The target is the nucleoid-associated protein LBA0378. Its binding site is a largely hydrophobic surface formed by a methionine-rich helix and a helical stretch near the C-terminus.

Target sequence: MSRRPNFGGMGMGGMNMQQMMKQAKKLQAQMAEEQENITAQEFVGKSADDLVVATFSGDRKLKDIKIDKDTIDPDDPDMLQDLIIDAVNKGLSQIDEATQASLGKYTKGLM

Starting minibinder, 68 residues in three helices: SLSPPEQAVVVTAVIQNLRYGGSEAELRAMIRRYSRAQGKSDATAEELFRMAAELLRMLREDQRRRNQ

Predicted complex (target, then binder):
């Protein structure tokens, strides 16, 4: 009926989809392996003067936090809070950079 | 049938969508943007999107089976 390519045909449409499925599963497996490698790494975010040091795994889980005792002041909790935020955000940024460096190559061209 | 570059676009768009938890609308937008940049018609972009949506469904089903 229509002169348009008819992907309802079993042979041609099915082969393209099977090829793309194979390619996608291979790419997905490669990206999963690289993500697991990132997850196994540690990423460190440090506030100014290393007063707070936050350690993350690559799956964005906070594993450790070290706080310089000289920043602990019950009368001024806002300074410690700001140092923690700074360290945490820096650690998460390191994960983002590593993830982009490792996995961004697989989706380049669409961004 | 899709050319190898068209297949690569479909595969890459689907994997990007899976990685970032994107909606079907975002998948469609991504494919339309690429297709427009390549000088493809809206009809061609819609065909690529339909294949991408089917591929996405199949990959999600395959993942569900592996997690069992």
């Amino acid at each position: 009926m229509s002169r348009r390519p008819n992907f309802g045909g079993m042979g041609m449409g099915g082969m393209n989809m099977q090829q793309m499925m194979k390619q996608a599963k291979k790419l997905q497996a490669q990206m999963a392996e690289e993500q697991e490698n990132i997850t196994a790494q540690e990423f460190v975010g440090k506030s100014a003067d290393d007063l707070v040091v936050a350690t993350f795994s690559g799956d964005r889980k906070l594993k450790d936090i070290k706080i310089d005792k000289d920043t602990i002041d019950p009368d001024d909790p806002d300074m410690l809070q700001d140092l923690i935020i700074d360290a945490v955000n820096k650690g998460l940024s390191q994960i983002d950079e590593a993830t982009q460096a490792s996995l961004g190559k697989y989706t380049k061209g669409l961004m | 049938s899709l050319s190898p570059p068209e297949q690569a676009v479909v595969v890459t768009a689907v994997i990007q969508n899976l990685r970032y938890g994107g909606s079907e609308a975002e998948l469609r937008a991504m494919i339309r943007r690429y297709s427009r940049a390549q000088g493809k018609s809206d009809a061609t972009a819609e065909e690529l999107f339909r294949m991408a949506a089917e591929l996405l469904r199949m990959l999600r089903e395959d993942q569900r089976r592996r997690n069992q």

All structures here are predicted, and each effect reflects a computed score for the interface, not a measurement. Mutations are always in the binder, and each variant is compared with its parent, the best design so far.

Problem 1. Binder V9 and Q16 graze target L110 and T107, E54 rests on target M17, and L59 on target M21 and A24. What do V9L, Q16R, E54I and L59A do?

Solution. Predicted affinity falls sharply, and no reliable pose emerges. Shortening L59 may remove useful packing, though any of the four could be responsible.

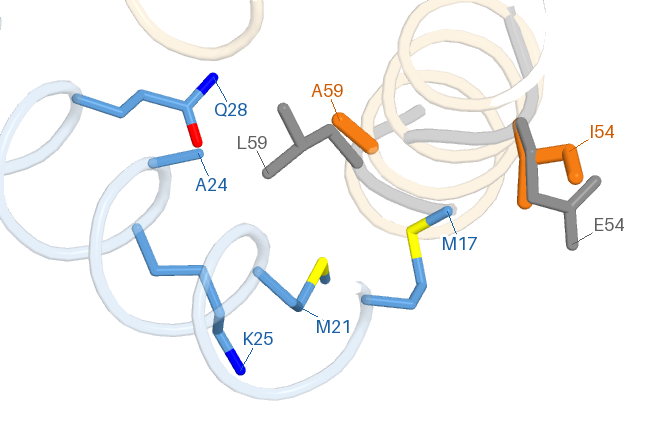
L59A and E54I overlaid on the parent's pose near target M17, M21 and A24, with old side chains gray, new ones orange and target residues blue. Throughout, dashed lines are the polar contacts of just the one model drawn; a bond that most other predictions lack is treated as absent in the text.

Problem 2. Binder T12 and Y34 meet target L110, L55 sits among target M17, M20, M21 and A24, and R66 lies near like-charged target K25. How do T12V, Y34W, L55Y and R66K fare?

Solution. The variant ranks far worse and cannot be placed confidently. Tyrosine may be too bulky for the space L55 fills.

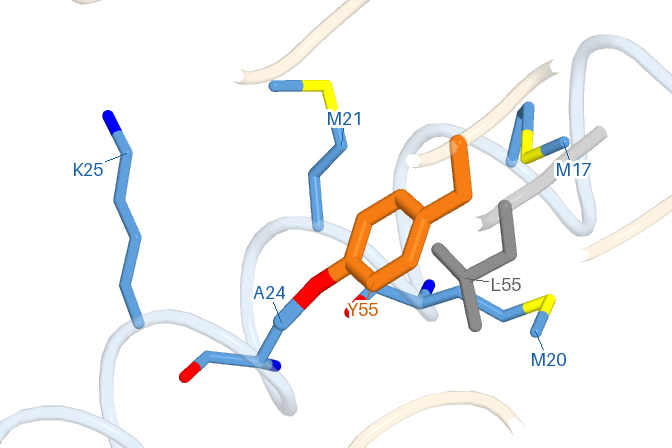
L55Y beside target M17, M20 and M21.

Problem 3. Binder Q7 hydrogen-bonds to target N16, Y34 touches target L110, and M58 covers target M17 and M21. What follows from Q7D, Y34E and M58L?

Solution. Predicted affinity is about level, so the parent stays. L58 keeps both methionine contacts, while D7 and E34 only brush the target, suggesting their old contacts are dispensable here.

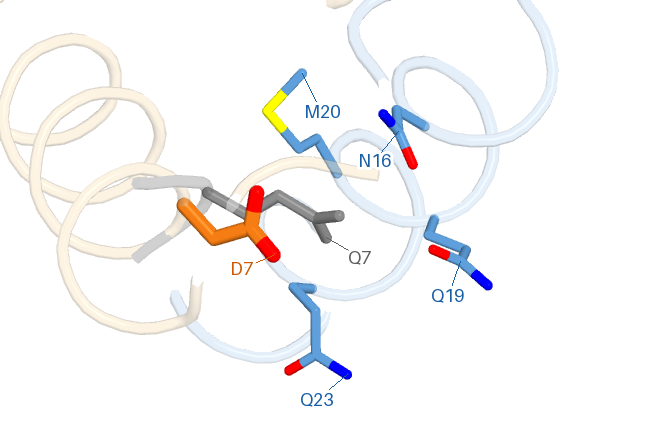
Q7D near target N16, M20 and Q23.

Problem 4. Binder V11 and L55 both lie against target M20 and A24. What is the effect of V11W with L55W?

Solution. The pair is expected to hurt greatly, leaving no dependable pose. Two large rings probably crowd the same patch of helix.

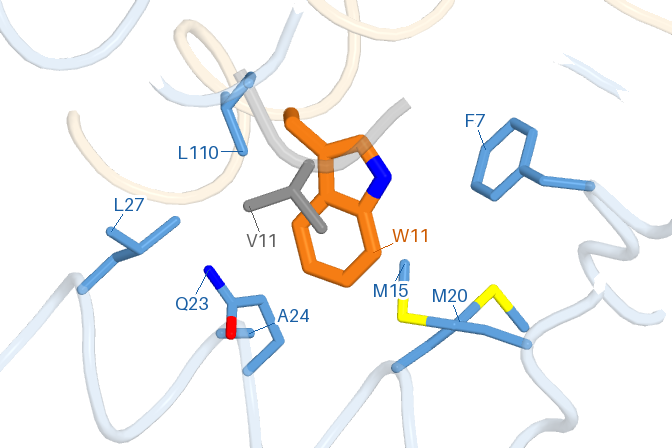
V11W with target M20, Q23, A24 and L27.

Problem 5. Binder I15 contacts target A24, L27 and M31, Q16 and L18 skim target T107 and Q28, and E54 meets target M17. How do I15F, Q16G, L18S and E54M compare?

Solution. The variant is inferior by the score, and its placement is uncertain. Phenylalanine may overfill position 15, or glycine may loosen the first helix.

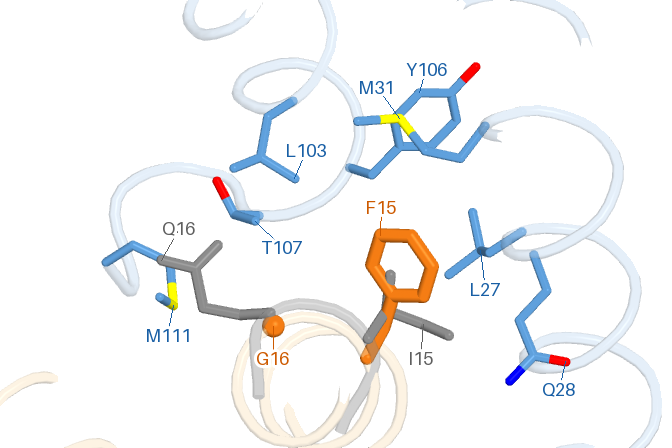
I15F and Q16G near target L27, M31 and T107.

Problem 6. Binder I15 faces target A24, L27 and M31, and R19 leans on target L103. What do I15V and R19Q bring?

Solution. Predicted affinity rises, and this becomes the parent. V15 keeps those neighbors and adds target Q28, Q19 meets target M31, and binder Q16 takes over target L103. Smaller side chains may let the helices settle together more comfortably.

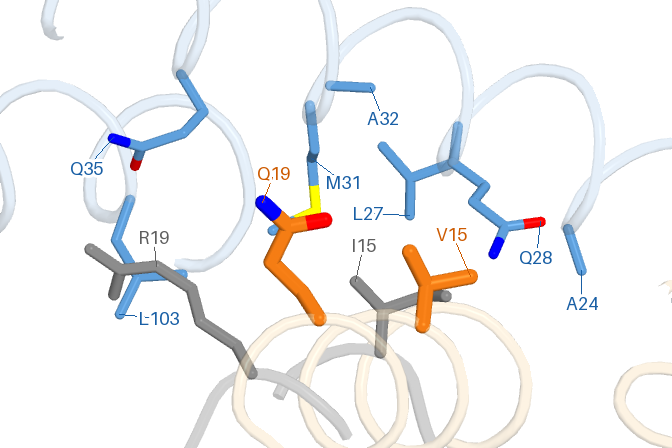
I15V and R19Q among target L27, Q28, M31 and L103.

Problem 7. Binder V11 touches target M20, A37 target M111, and M58 target M17 and M21, while D62 forms a salt bridge with target K25. What about V11K, A37K, M58R and D62P?

Solution. The variant ranks worse. K11 hydrogen-bonds to target Q23 but leaves target M20, and P62 loses the salt bridge. Charge against methionines and proline within a helix are both plausible costs.

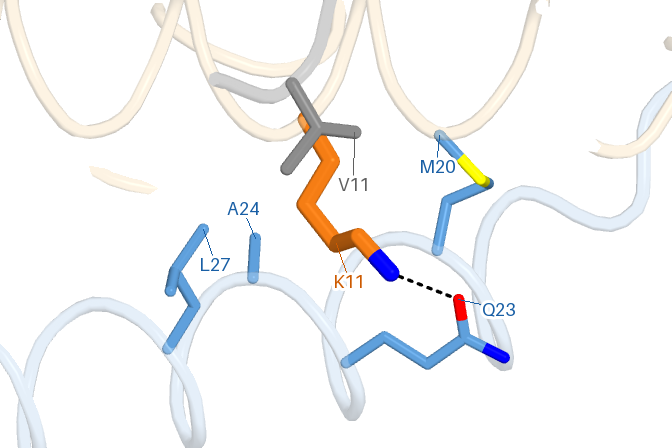
V11K beside target M20, Q23 and L27.

Problem 8. Binder L2 and V10 cover target M20, and L18 grazes target Q28. What happens with L2E, V10E and L18A?

Solution. Predicted affinity falls steeply, with no trustworthy pose. Two carboxylates are probably poor partners for a greasy methionine.

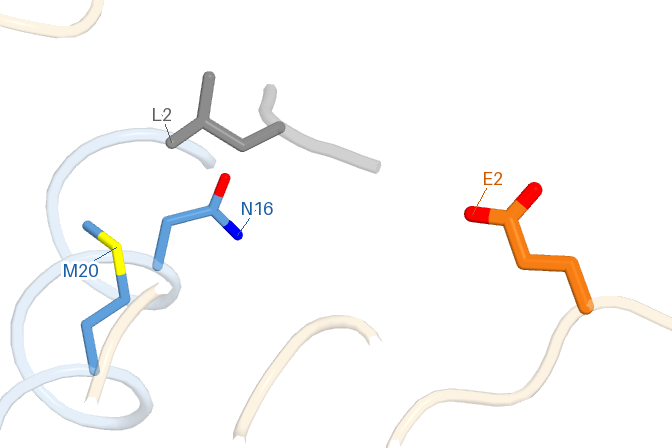
L2E overlaid on the parent's pose near target N16 and M20.

Problem 9. Binder L2 touches target M20 and makes a backbone hydrogen bond to target N16. L18 skims target Q28, R66 neighbors target K25, and R57 has no lasting contact. How do L2W, L18P, R57K and R66P fare?

Solution. They are expected to hurt. W2 merely brushes target N16, losing both interactions, and the prolines may distort their helices.

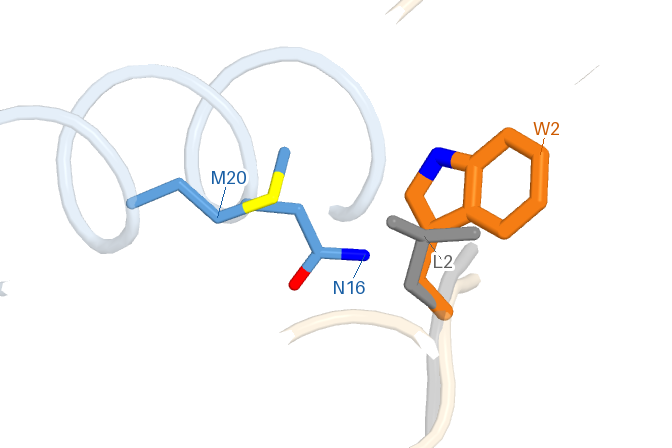
L2W near target N16 and M20.

Problem 10. Binder Q7 meets target M20, Q38 grazes target L110, E54 touches target M17, and L59 spans target M21, A24 and K25. What do Q7V, Q38F, E54V and L59M do?

Solution. By the score, this variant is inferior. V54 and M59 keep the same partners and F38 reaches target M111. The cost may lie in V7's weaker contact with target M20, or in binder Y34 losing target M111.

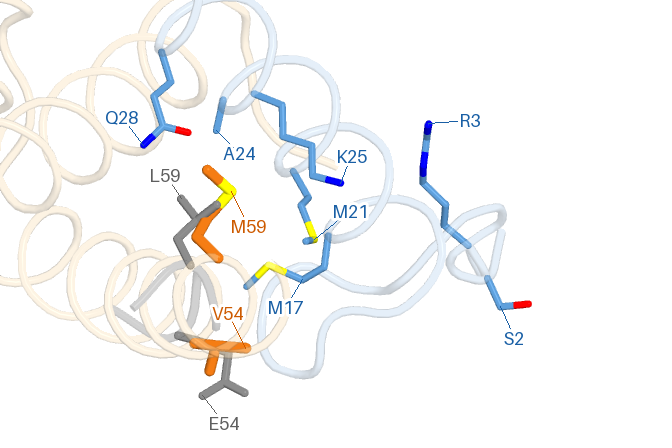
L59M and E54V with target M17, M21 and K25.

Problem 11. Binder V11 sits on target M20, Q23 and A24, A37 on target M111, and R66 near target K25. What results from V11W, A37R and R66S?

Solution. Predicted affinity falls. W11 adds target L27 and R37 hydrogen-bonds to the backbone of target L110, but the pose shifts and binder V15 loses target A24 and Q28. The ring may be wedging the helices apart.

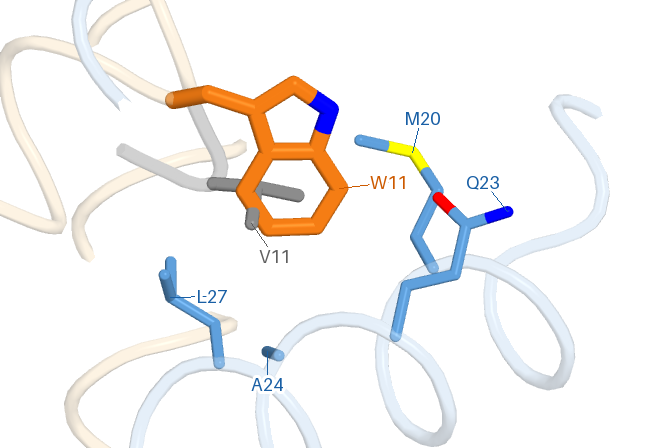
V11W against target M20, Q23, A24 and L27.

Problem 12. Binder L2 engages target N16 and M20, and binder Q19 rests on target M31. How do L2N and Q19T compare?

Solution. The ranking hardly moves, and the parent stays. N2 disengages and T19 barely reaches the target, but new contacts elsewhere, including binder V10 with target M15, may compensate.

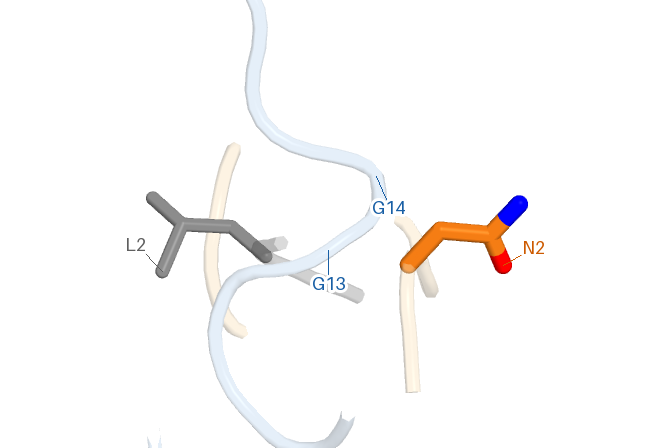
L2N near target G13 and G14, with the parent overlaid on the new pose.

Problem 13. Binder L18 skims target Q28, Q19 touches target M31, M51 touches target M17, and loop residue K40 has no steady partner. What about L18F, Q19M, K40L and M51I?

Solution. The variant is superior by the score and becomes the parent. F18 settles on target Q28, M19 spans target Q28, M31 and A32, and I51 turns to target M12. Broader nonpolar packing may contribute, as may a new hydrogen bond from binder Q38 to the backbone of target G109.

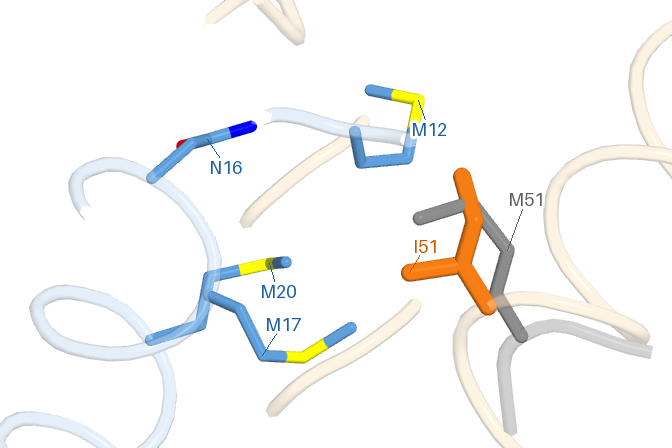
M51I near target M12, M17 and M20.

Problem 14. Binder P5 makes no lasting contact, V15 meets target A24, L27 and Q28, and Q38 holds target G109 and L110. What follows from P5A, V15I and Q38E?

Solution. This variant ranks far worse. I15 keeps the same neighbors, while E38 lets go of the target. Glutamate cannot donate glutamine's hydrogen bond to a backbone carbonyl, a likely cause though not an isolated one.

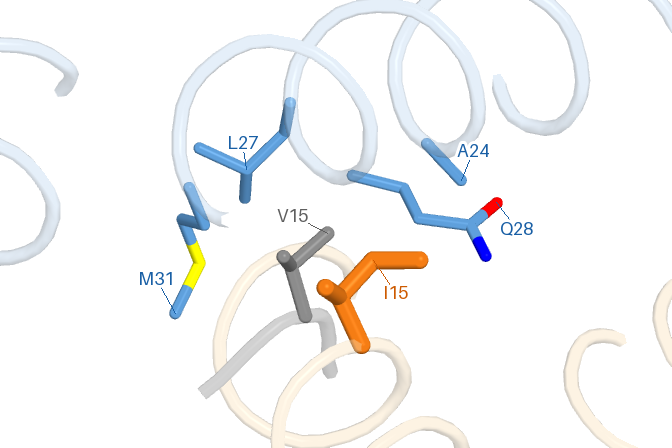
V15I beside target A24, L27 and Q28.

Problem 15. Binder Q16 lies on target L103, M19 covers target Q28, M31 and A32, and A53 has no steady partner. What do Q16I, M19R and A53K do?

Solution. Predicted affinity is essentially unchanged, so none is kept. I16 and R19 retain the same partners, with arginine's long stem perhaps standing in for methionine.

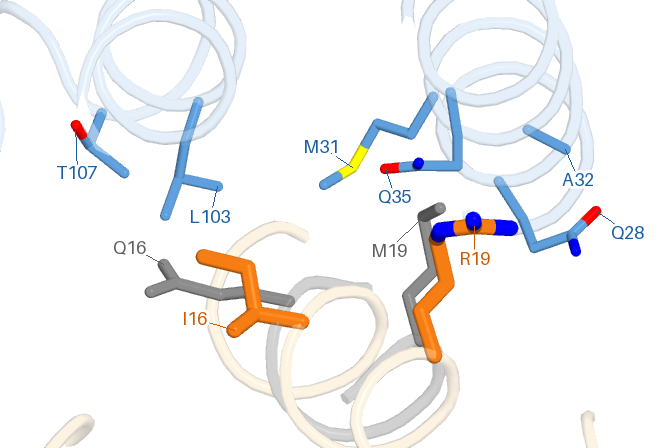
M19R and Q16I with target Q28, M31, A32 and L103.

Problem 16. Binder A37 touches target M111, Q16 still meets target L103, and A53 remains unengaged. How do Q16I, A37G and A53K fare?

Solution. They are expected to help and are carried forward. I16 stays on target L103, and G37 only skims the target. Binder Y20 gains a hydrogen bond to target Q35, Q38 gains one to the backbone of target L110, and I51 reaches target F7. Comparison with the previous variant suggests that glycine makes useful room, or that M19R masks a benefit of the shared mutations.

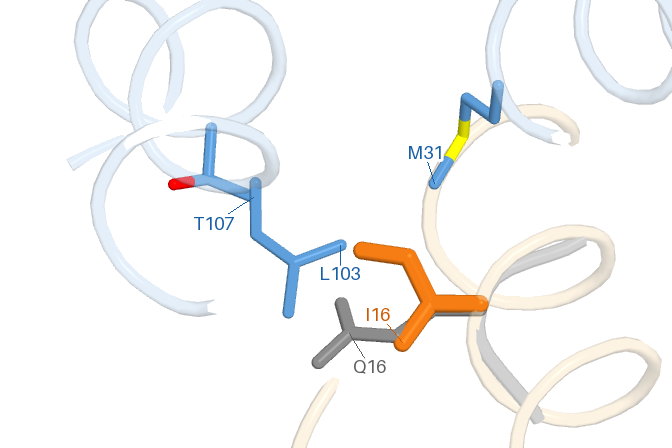
Q16I near target M31, L103 and T107.

Problem 17. Binder L2 contacts target F7 and M20, and T12 contacts target L110. What is the effect of L2V with T12Q?

Solution. The variant ranks worse. The pose shifts, moving V2 to target G14 and M15 and Q12 to target L27, while binder Y20 loses its hydrogen bond. Either mutation could be pulling the first helix out of place.

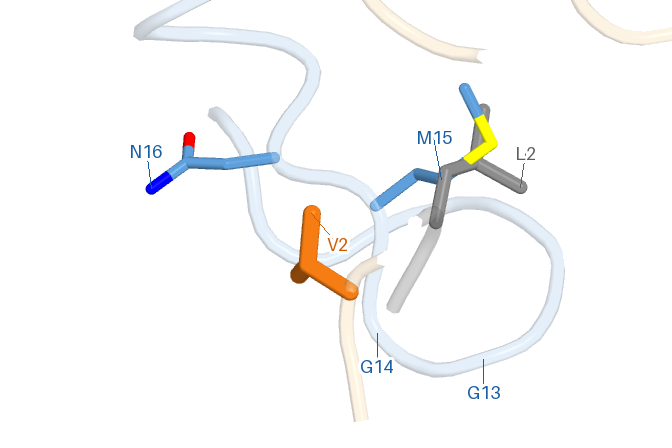
L2V near target G14 and M15, with the parent overlaid on the new pose.

The best design is the variant from Problem 16, which ranks far better than the start. It carries I15V, Q16I, L18F, R19M, A37G, K40L, M51I and A53K.

Final sequence: SLSPPEQAVVVTAVVINFMYGGSEAELRAMIRRYSRGQGLSDATAEELFRIAKELLRMLREDQRRRNQ

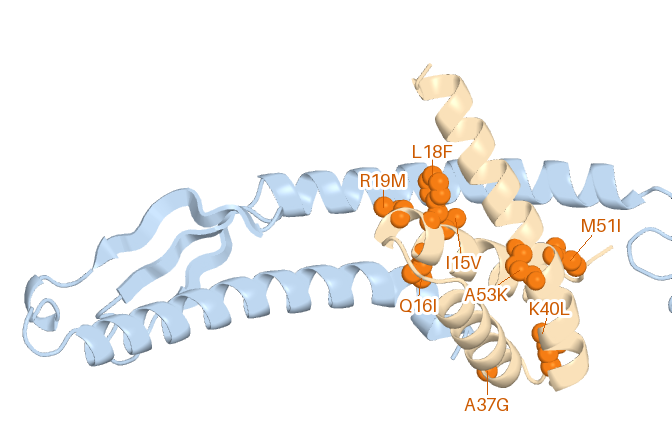
The final complex, with the target pale blue, the binder pale orange and side chains that differ from the start as orange spheres.

The predictions favor moderately sized hydrophobic side chains against the target's methionine-rich helix: binder L2, V10 and V11 around target M20, and binder L55, M58 and L59 around target M21. Further along, they favor a compact valine at binder position 15, phenylalanine at 18, a long side chain at 19, and isoleucine at 16 facing target L103. Polar contacts complete the modelled interface, with binder Q38 bonding to the backbone of target G109 and L110, Y20 to target Q35, and D62 pairing with target K25.

Because the mutations come in groups, these preferences are inferences. The predictions argue against large aromatics at binder positions 11, 15 and 55, charges at 2, 10 and 11, glutamate at 38, and new prolines within the helices.